# Fitting a helical minibinder to thymidine kinase

How can one small protein cover a surface where oily side chains, which prefer burial, lie among charges, which prefer water? That was the problem posed by this site on thymidine kinase from *Rhizobium meliloti*.

The target sequence was: MSKLYFSYATMNAGKSTLLLQAAYNYQERGMRVVMLIAAFDDRAGQGRIASRIGLESEAIPFRAEDDLHGLIERLNGDGSGEIACVFVDEAQFLGEDQVWQLARVADRLGIPVMAYGLRTDFQGKLFPGSMALLAIADELREVRTICHCGRKATMVVRLDGRGKVMREGAQVDVGGNEKYVSYCRRHWDDRMREG

The 93-residue starting binder was: QAVTPAAEAAYEALLEIAQEVVEEQEEEIENDPDITDADLVMYFVELNMFLAELQQLYEQFKDYPGYAERLRRLMRRLLREQRRIRRAQRRLQ

Backbone model:
């Protein structure tokens, strides 16, 4: 039975690389994959997924109103071969209904779906897509990072362009000067209180 | 130079987690009759993640022979598990 997988991380570092490596594992065996990415995340150009180490692949941008089940069904029937896997980058930005649409891709079309994204924002709040994925995905995989203290990092601190800790702000910021640092919950709390 | 407590803690945490992950994957591959190709892809890539982190840790600890040897042994174990995964993928063909 095909499954819906959610791989989540504290920040984007390494996440897209894992997605691209999974896609490559299918592609080196001659299997077709489809990659989806949130429309406003275009760091590698229009409809591209990129990693910090320079890996890139083409992706189909999606918006909140898109019918993802219908899209995958149409692509699967377009004569280019059966889709072995659907990948979703920036999955935290999926709508709740879109997470269910992807579950139906797995259940009704028999195509596994591998979603990659963040769990929480810098304020420790769930993204809407992440909340839905945590609720219904068949498999949950934590992309592990380490706090400077040696404990598992589970939270992220956002720094502004001057290196100051941001405590409030939009859950999504397309402005570009921010940096993210992963911490365990204890040290995240320390940084959020003291700066 | 002596290894700091913080560096030691990070070292031990990463090795412990990586060892637990590979052990769990070995158990699932051996014991889950319903394992799918997609499950195996997820396992393969998870091992890549740990191999990359262990390699970075190796660069930190390469001048400490005991630490470096433990890292090399664990990385070899992860590479061996990846070969098992590729064989399992071929059997599912």
């Amino acid at each position: 039975m095909s499954k819906l997988y959610f791989s989540y991380a504290t920040m984007n570092a390494g996440k897209s690389t894992l997605l691209l490596q999974a896609a490559y594992n299918y592609q080196e065996r001659g299997m077709r994959v489809v990659m989806l990415i949130a429309a406003f995340d275009d760091r590698a150009g229009q409809g591209r997924i990129a990693s910090r180490i320079g890996l890139e692949s083409e992706a189909i941008p999606f918006r909140a109103e898109d019918d993802l089940h219908g899209l995958i069904e149409r692509l699967n029937g377009d004569g280019s071969g059966e889709i072995a896997c659907v990948f979703v980058d920036e999955a935290q930005f999926l709508g709740e209904d879109q997470v269910w649409q992807l579950a139906r891709v797995a259940d009704r079309l028999g195509i596994p779906v591998m979603a990659y994204g963040l769990r929480t924002d810098f304020q420790g709040k769930l993204f809407p897509g992440s909340m839905a994925l945590l609720a219904i995905a068949d498999e949950l995989r934590e992309v592990r990072t380490i706090c400077h203290c040696g404990r598992k990092a589970t939270m992220v601190v956002r720094l502004d362009g001057r290196g100051k800790v941001m405590r409030e702000g939009a859950q999504v910021d397309v402005g570009g000067n921010e940096k993210y640092v992963s911490y365990c919950r204890r040290h995240w709390d320390d940084r959020m209180r003291e700066g | 130079q002596a290894v700091t407590p913080a560096a030691e803690a990070a070292y031990e945490a990463l090795l412990e987690i990586a060892q637990e992950v590979v052990e769990e994957q070995e158990e699932e591959i051996e014991n889950d009759p319903d394992i799918t190709d997609a499950d195996l892809v997820m396992y393969f890539v998870e091992l890549n993640m740990f191999l990359a982190e262990l390699q970075q840790l190796y660069e930190q600890f390469k001048d400490y022979p005991g630490y470096a040897e433990r890292l090399r042994r664990l990385m070899r174990r992860l590479l061996r598990e990846q070969r098992r995964i590729r064989r399992a993928q071929r059997r599912l063909q």

Every structure and binding effect here was computed, and would take experiments to confirm. Residues belong to the binder unless labelled as the target's.

## Helices 2 and 3 against the target helix

The first candidate, p.Asp37Phe in helix 2, was expected to bind about as well as the starting design. Aspartate had formed a salt bridge with target Arg29, whereas phenylalanine lay against target Tyr26, Arg29 and Met31. Nonpolar contact may have repaid the lost charge pair.

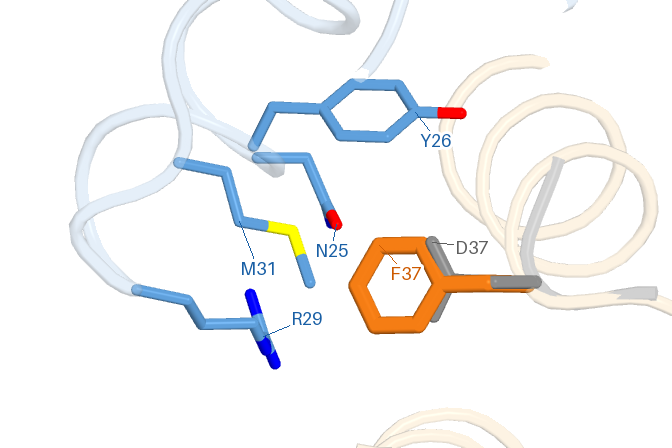
The p.Asp37Phe swap, with the old side chain gray, the new one orange, and target Asn25, Tyr26, Arg29 and Met31 blue. The close-ups each come from a single predicted structure, whose polar contacts are dashed; the text follows the consensus of the predictions, so the two can differ.

In helix 3, p.Gln89Met also left predicted binding level. Glutamine's hydrogen bond to target Asn25 gave way to a glancing contact, suggesting that the bond contributed little.

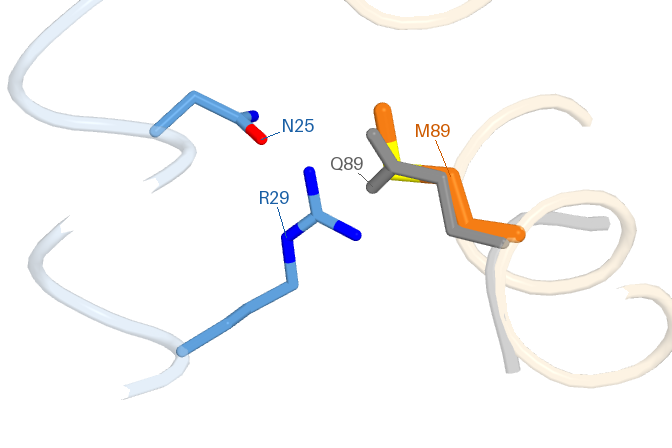
The p.Gln89Met swap beside target Asn25 and Arg29.

## Along the face of helix 2

With p.Met49Tyr, the candidate was expected to be neither stronger nor weaker. Tyrosine retained methionine's contacts with target Leu18 and Val143 and added a hydrogen bond to the backbone of target Arg144, without evident benefit.

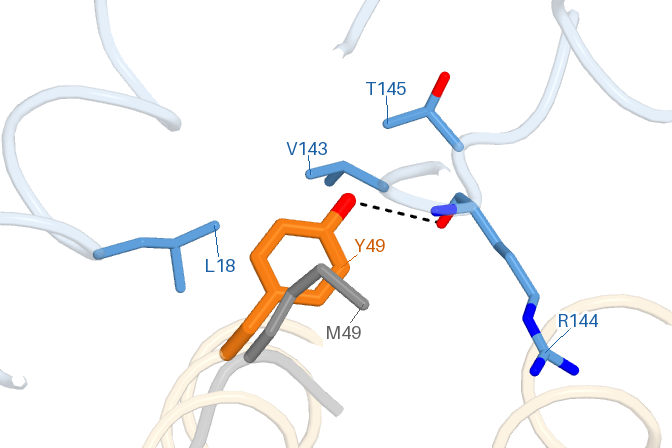
The p.Met49Tyr swap among target Leu18, Val143 and Arg144.

Combining p.Leu14Met, p.Asp39Ile, p.Phe50Tyr and p.Gln89Asn made no appreciable difference to expected binding. Ile39 gave up aspartate's salt bridge to target Lys3 and hydrogen bonds to target Tyr5. Meanwhile, Met14 reached target Ile146, Tyr50 bonded to the backbone of target Arg144, and the binder shifted. Gains and losses may have cancelled.

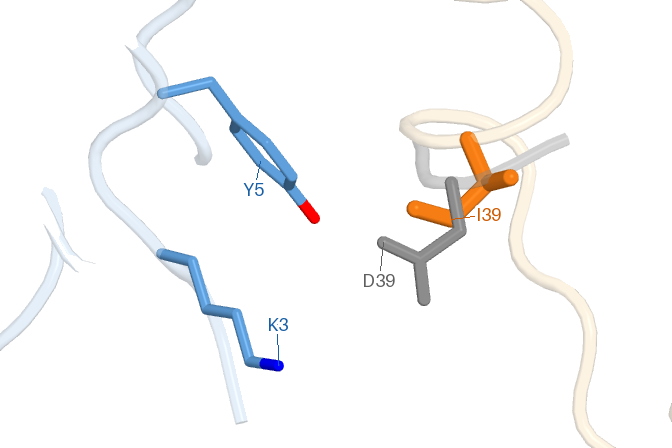
The p.Asp39Ile swap beside target Lys3 and Tyr5.

The p.Asn48Arg candidate was expected to be a weaker binder than the current lead, still the starting design. Arginine touched target Gln21 but lacked asparagine's hydrogen bond to it, and Glu46 lost its salt bridge to target Arg141. A long, positive side chain may have suited this spot poorly.

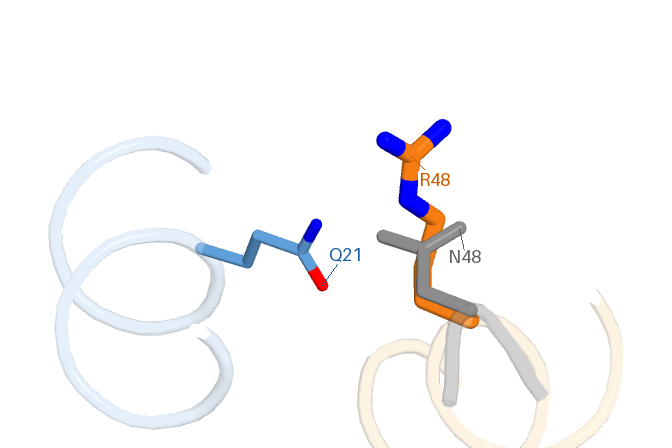
The p.Asn48Arg swap next to target Gln21.

## Helix 1 and the start of helix 2

Together, p.Glu12Asn, p.Leu14Trp, p.Asp37Phe and p.Asn48Gln were expected to give a slightly stronger binder, which became the current lead. In helix 1, leucine had only grazed target Arg144, while the broader tryptophan rested on target loop residues Thr145 and Ile146. Phe37 again traded a salt bridge for packing, Gln48 scarcely reached target Gln21, and position 12 had no lasting contact. Extra burial plausibly helped, though no single swap could be credited.

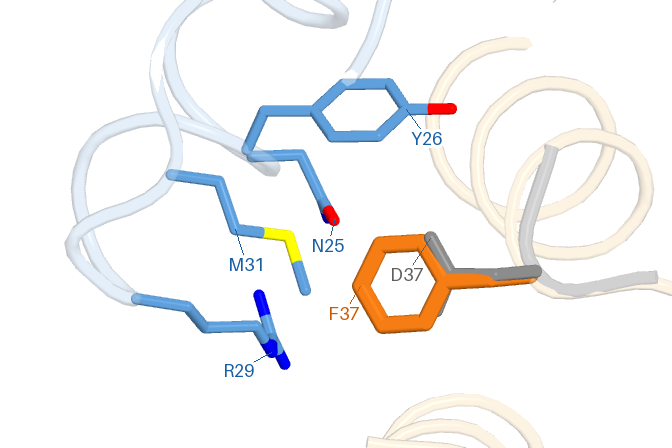
The p.Asp37Phe swap against target Tyr26, Arg29 and Met31.

## The central contacts of helix 2

Next came p.Met42Tyr, expected to be a weaker binder. Methionine had fitted against target strand residues Tyr5, Met114 and Arg141. Tyrosine gained hydrogen bonds to the target's Ser7 and Phe6 backbone but left target Met114, while Tyr43 and Glu46 lost hold of target Arg141. The rigid ring perhaps disturbed its neighbours.

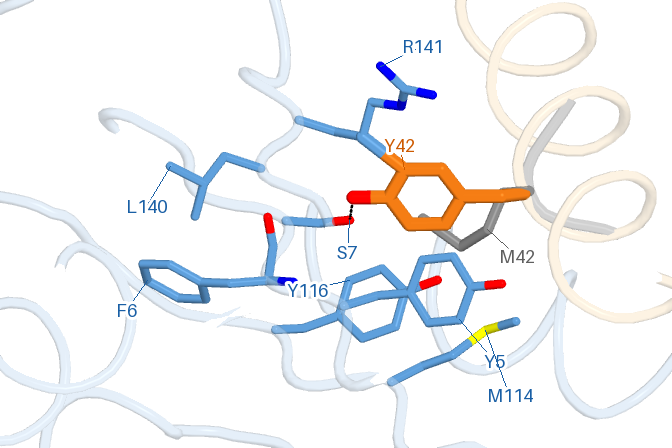
The p.Met42Tyr swap among target Tyr5, Phe6, Ser7, Met114 and Arg141.

Predicted binding hardly moved with p.Val41Ile. Like valine, isoleucine sat against target Ala22, Asn25 and Tyr26, although it lost target Met114. The extra carbon apparently offered nothing, and valine stayed.

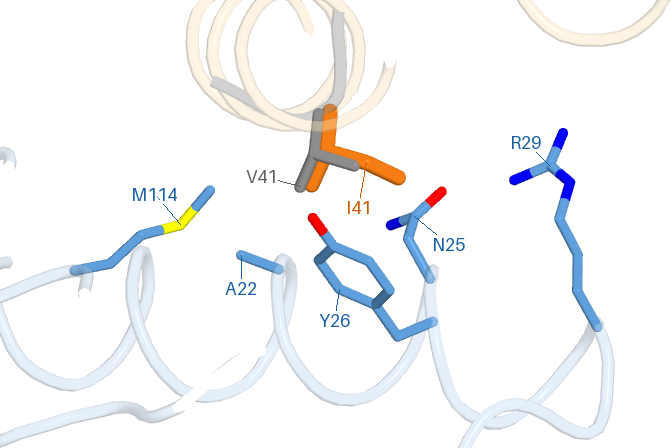
The p.Val41Ile swap near target Ala22, Asn25, Tyr26 and Met114.

Tried on the current lead, p.Met49Tyr was expected to make a slightly stronger binder and was kept. Here methionine had touched only target Leu18, so tyrosine added packing on target Val143 and Arg144, along with the backbone hydrogen bond. Having more contact to gain may explain why a previously neutral swap now helped.

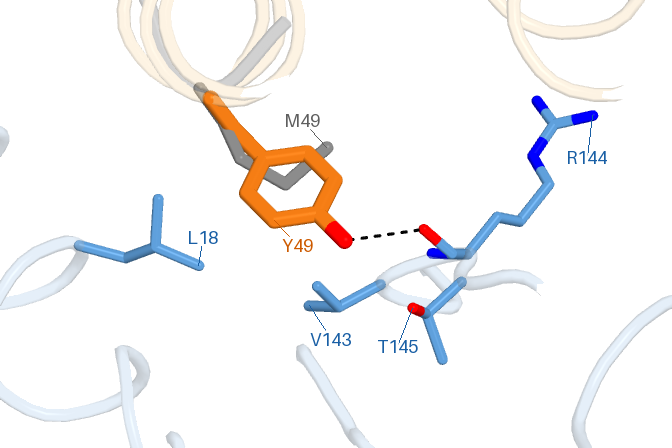
The p.Met49Tyr swap with target Leu18, Val143, Arg144 and Thr145.

For p.Val41Trp, the expectation was a slightly weaker binder. Tryptophan reached beyond valine's partners to target Ala23 and Phe87 and hydrogen-bonded to target Tyr26. However, Phe37 parted from target Arg29 and Val45 from target Leu18, suggesting that the bulk strained nearby packing.

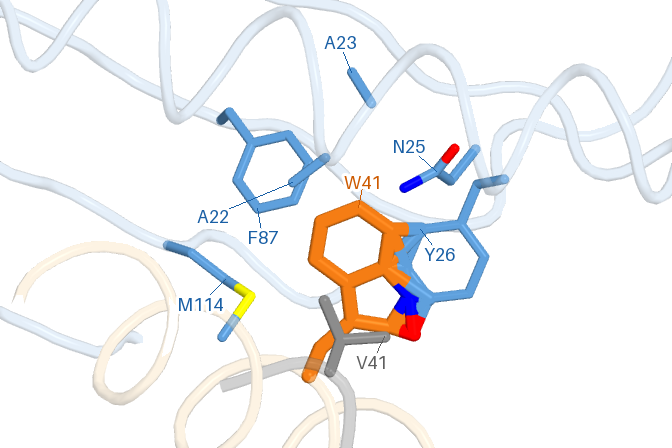
The p.Val41Trp swap among target Ala23, Tyr26 and Phe87.

## Across the helices and the binder's tail

The candidate carrying p.Ile17Asp, p.Met42Leu, p.Phe44Gln and p.Arg86Trp was expected to be a weaker binder. Asp17 added a salt bridge to target Arg144, Leu42 kept methionine's partners, and Gln44 and Trp86 merely brushed the target. Ala13 and Trp14 lost contacts with the target loop, so helix 1 may have loosened, but the responsible swap remained unclear.

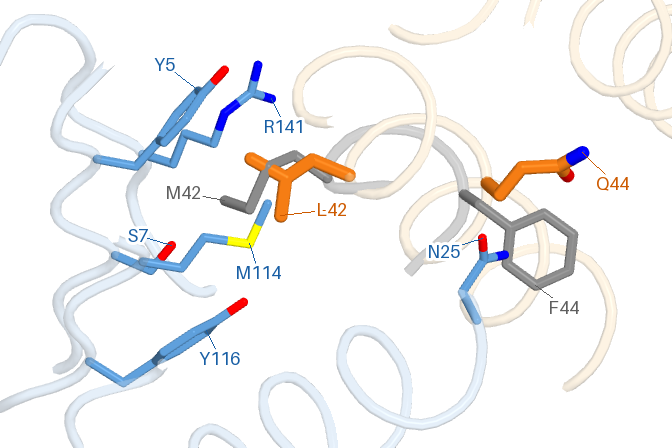
The p.Met42Leu and p.Phe44Gln swaps with target Tyr5, Asn25, Met114 and Arg141.

At the C-terminus, p.Gln93Met was expected to match the current lead. Contact moved from target Met31 to target Arg29, apparently an even exchange.

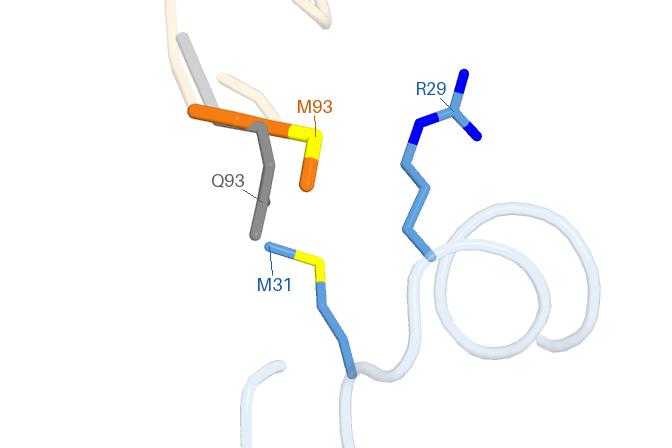
The p.Gln93Met swap beside target Arg29 and Met31.

## Helix 2 and the target's strand and loop

The set p.Phe37Tyr, p.Tyr43Gln, p.Val45Arg and p.Gln48Leu left expected binding about the same and was not kept. Tyr37 bonded to the backbone of target Asn25, Arg45 exchanged target Gln21 for target Tyr116, and Leu48 stayed against target Gln21. Gln43 largely withdrew from target Arg141 and Val41 lost some packing, possibly offsetting the gains.

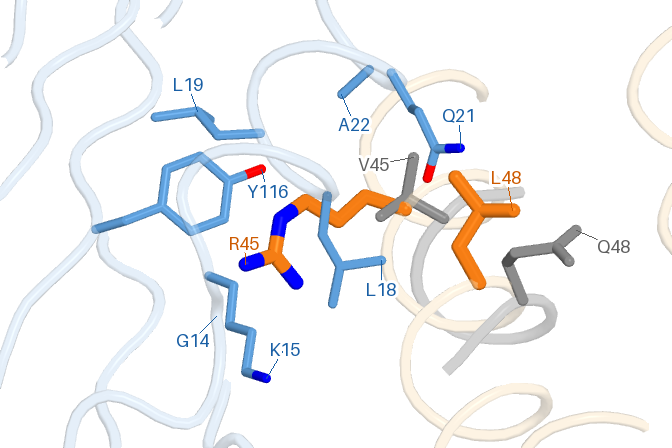
The p.Val45Arg and p.Gln48Leu swaps near target Leu18, Gln21, Ala22 and Tyr116.

With p.Tyr49Trp, an equally strong binder was expected, so tyrosine remained. Tryptophan preserved the packing and the hydrogen bond to the backbone of target Arg144, and also reached target Gly14. Either ring, each bearing a hydrogen-bond donor, seemed adequate.

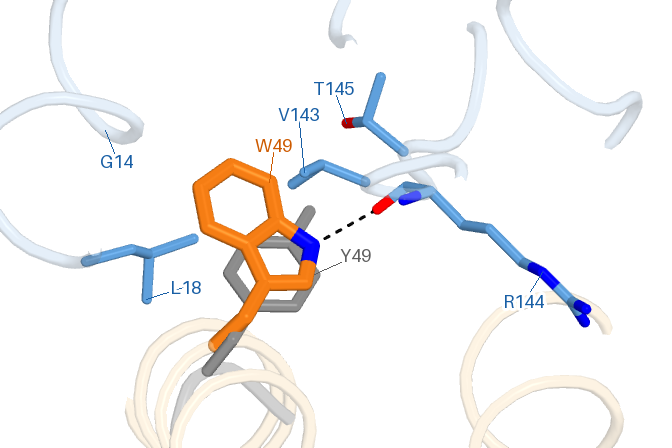
The p.Tyr49Trp swap among target Gly14, Leu18, Val143 and Arg144.

Removing a charge through p.Glu46Gln had little predicted effect on binding. Glutamate had paired with target Arg141, whereas glutamine found no steady partner. That salt bridge appeared dispensable, so its loss alone probably did not explain the earlier setbacks.

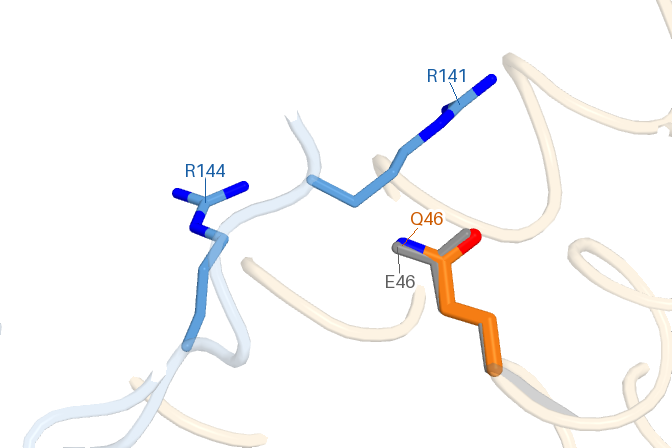
The p.Glu46Gln swap near target Arg141 and Arg144.

The p.Phe50Tyr candidate was expected to be a stronger binder and became the current lead. Phenylalanine had only skimmed target Arg144, but tyrosine settled against it and hydrogen-bonded to its backbone. The hydroxyl plausibly anchored the ring, a benefit that companion swaps may have masked earlier. Elsewhere, the binder's Glu28 gained a salt bridge to target Arg141.

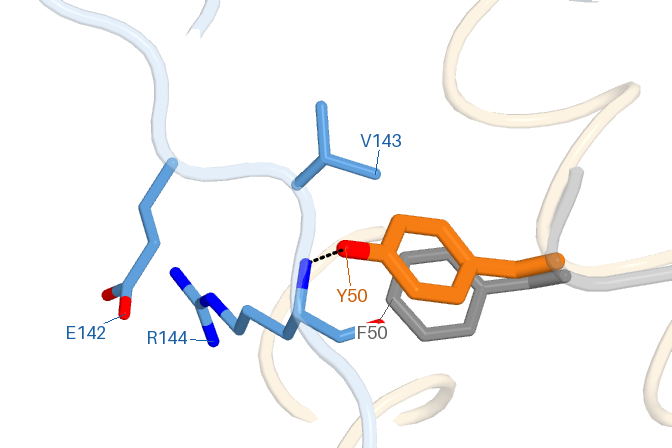
The p.Phe50Tyr swap alongside target Glu142, Val143 and Arg144.

## The whole interface

That candidate was the best overall, expected to be a far stronger binder than the start, with a confidently predicted interface. It carried p.Glu12Asn, p.Leu14Trp, p.Asp37Phe, p.Asn48Gln, p.Met49Tyr and p.Phe50Tyr.

Its sequence was: QAVTPAAEAAYNAWLEIAQEVVEEQEEEIENDPDITFADLVMYFVELQYYLAELQQLYEQFKDYPGYAERLRRLMRRLLREQRRIRRAQRRLQ

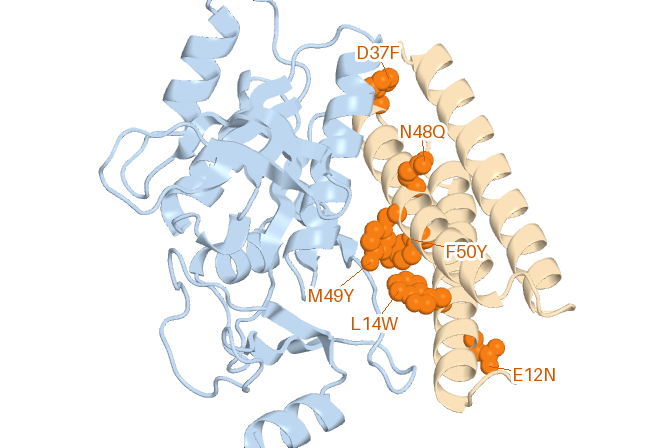
The final complex, with the target pale blue, the binder pale orange and the changed side chains as orange spheres.

So what did this target want? The predictions most clearly favored aromatic side chains that could hydrogen-bond to the backbone of target Arg144: tyrosine at binder position 50, and tyrosine or tryptophan at 49. They also favored a combination that placed Trp14 on the target loop and Phe37 beside target Tyr26, although Phe37 alone was neutral.

Between these sites, helix 2 carried the interface with compact nonpolar Ala38, Val41 and Val45 and flexible Met42, while acidic Asp39 engaged target Lys3 and Tyr5. The predictions argued against large rings at 41 and 42, arginine at 48, and combinations that cost helix 1 its loop contacts. New hydrogen bonds were not enough where extra bulk appeared to unsettle the surrounding fit.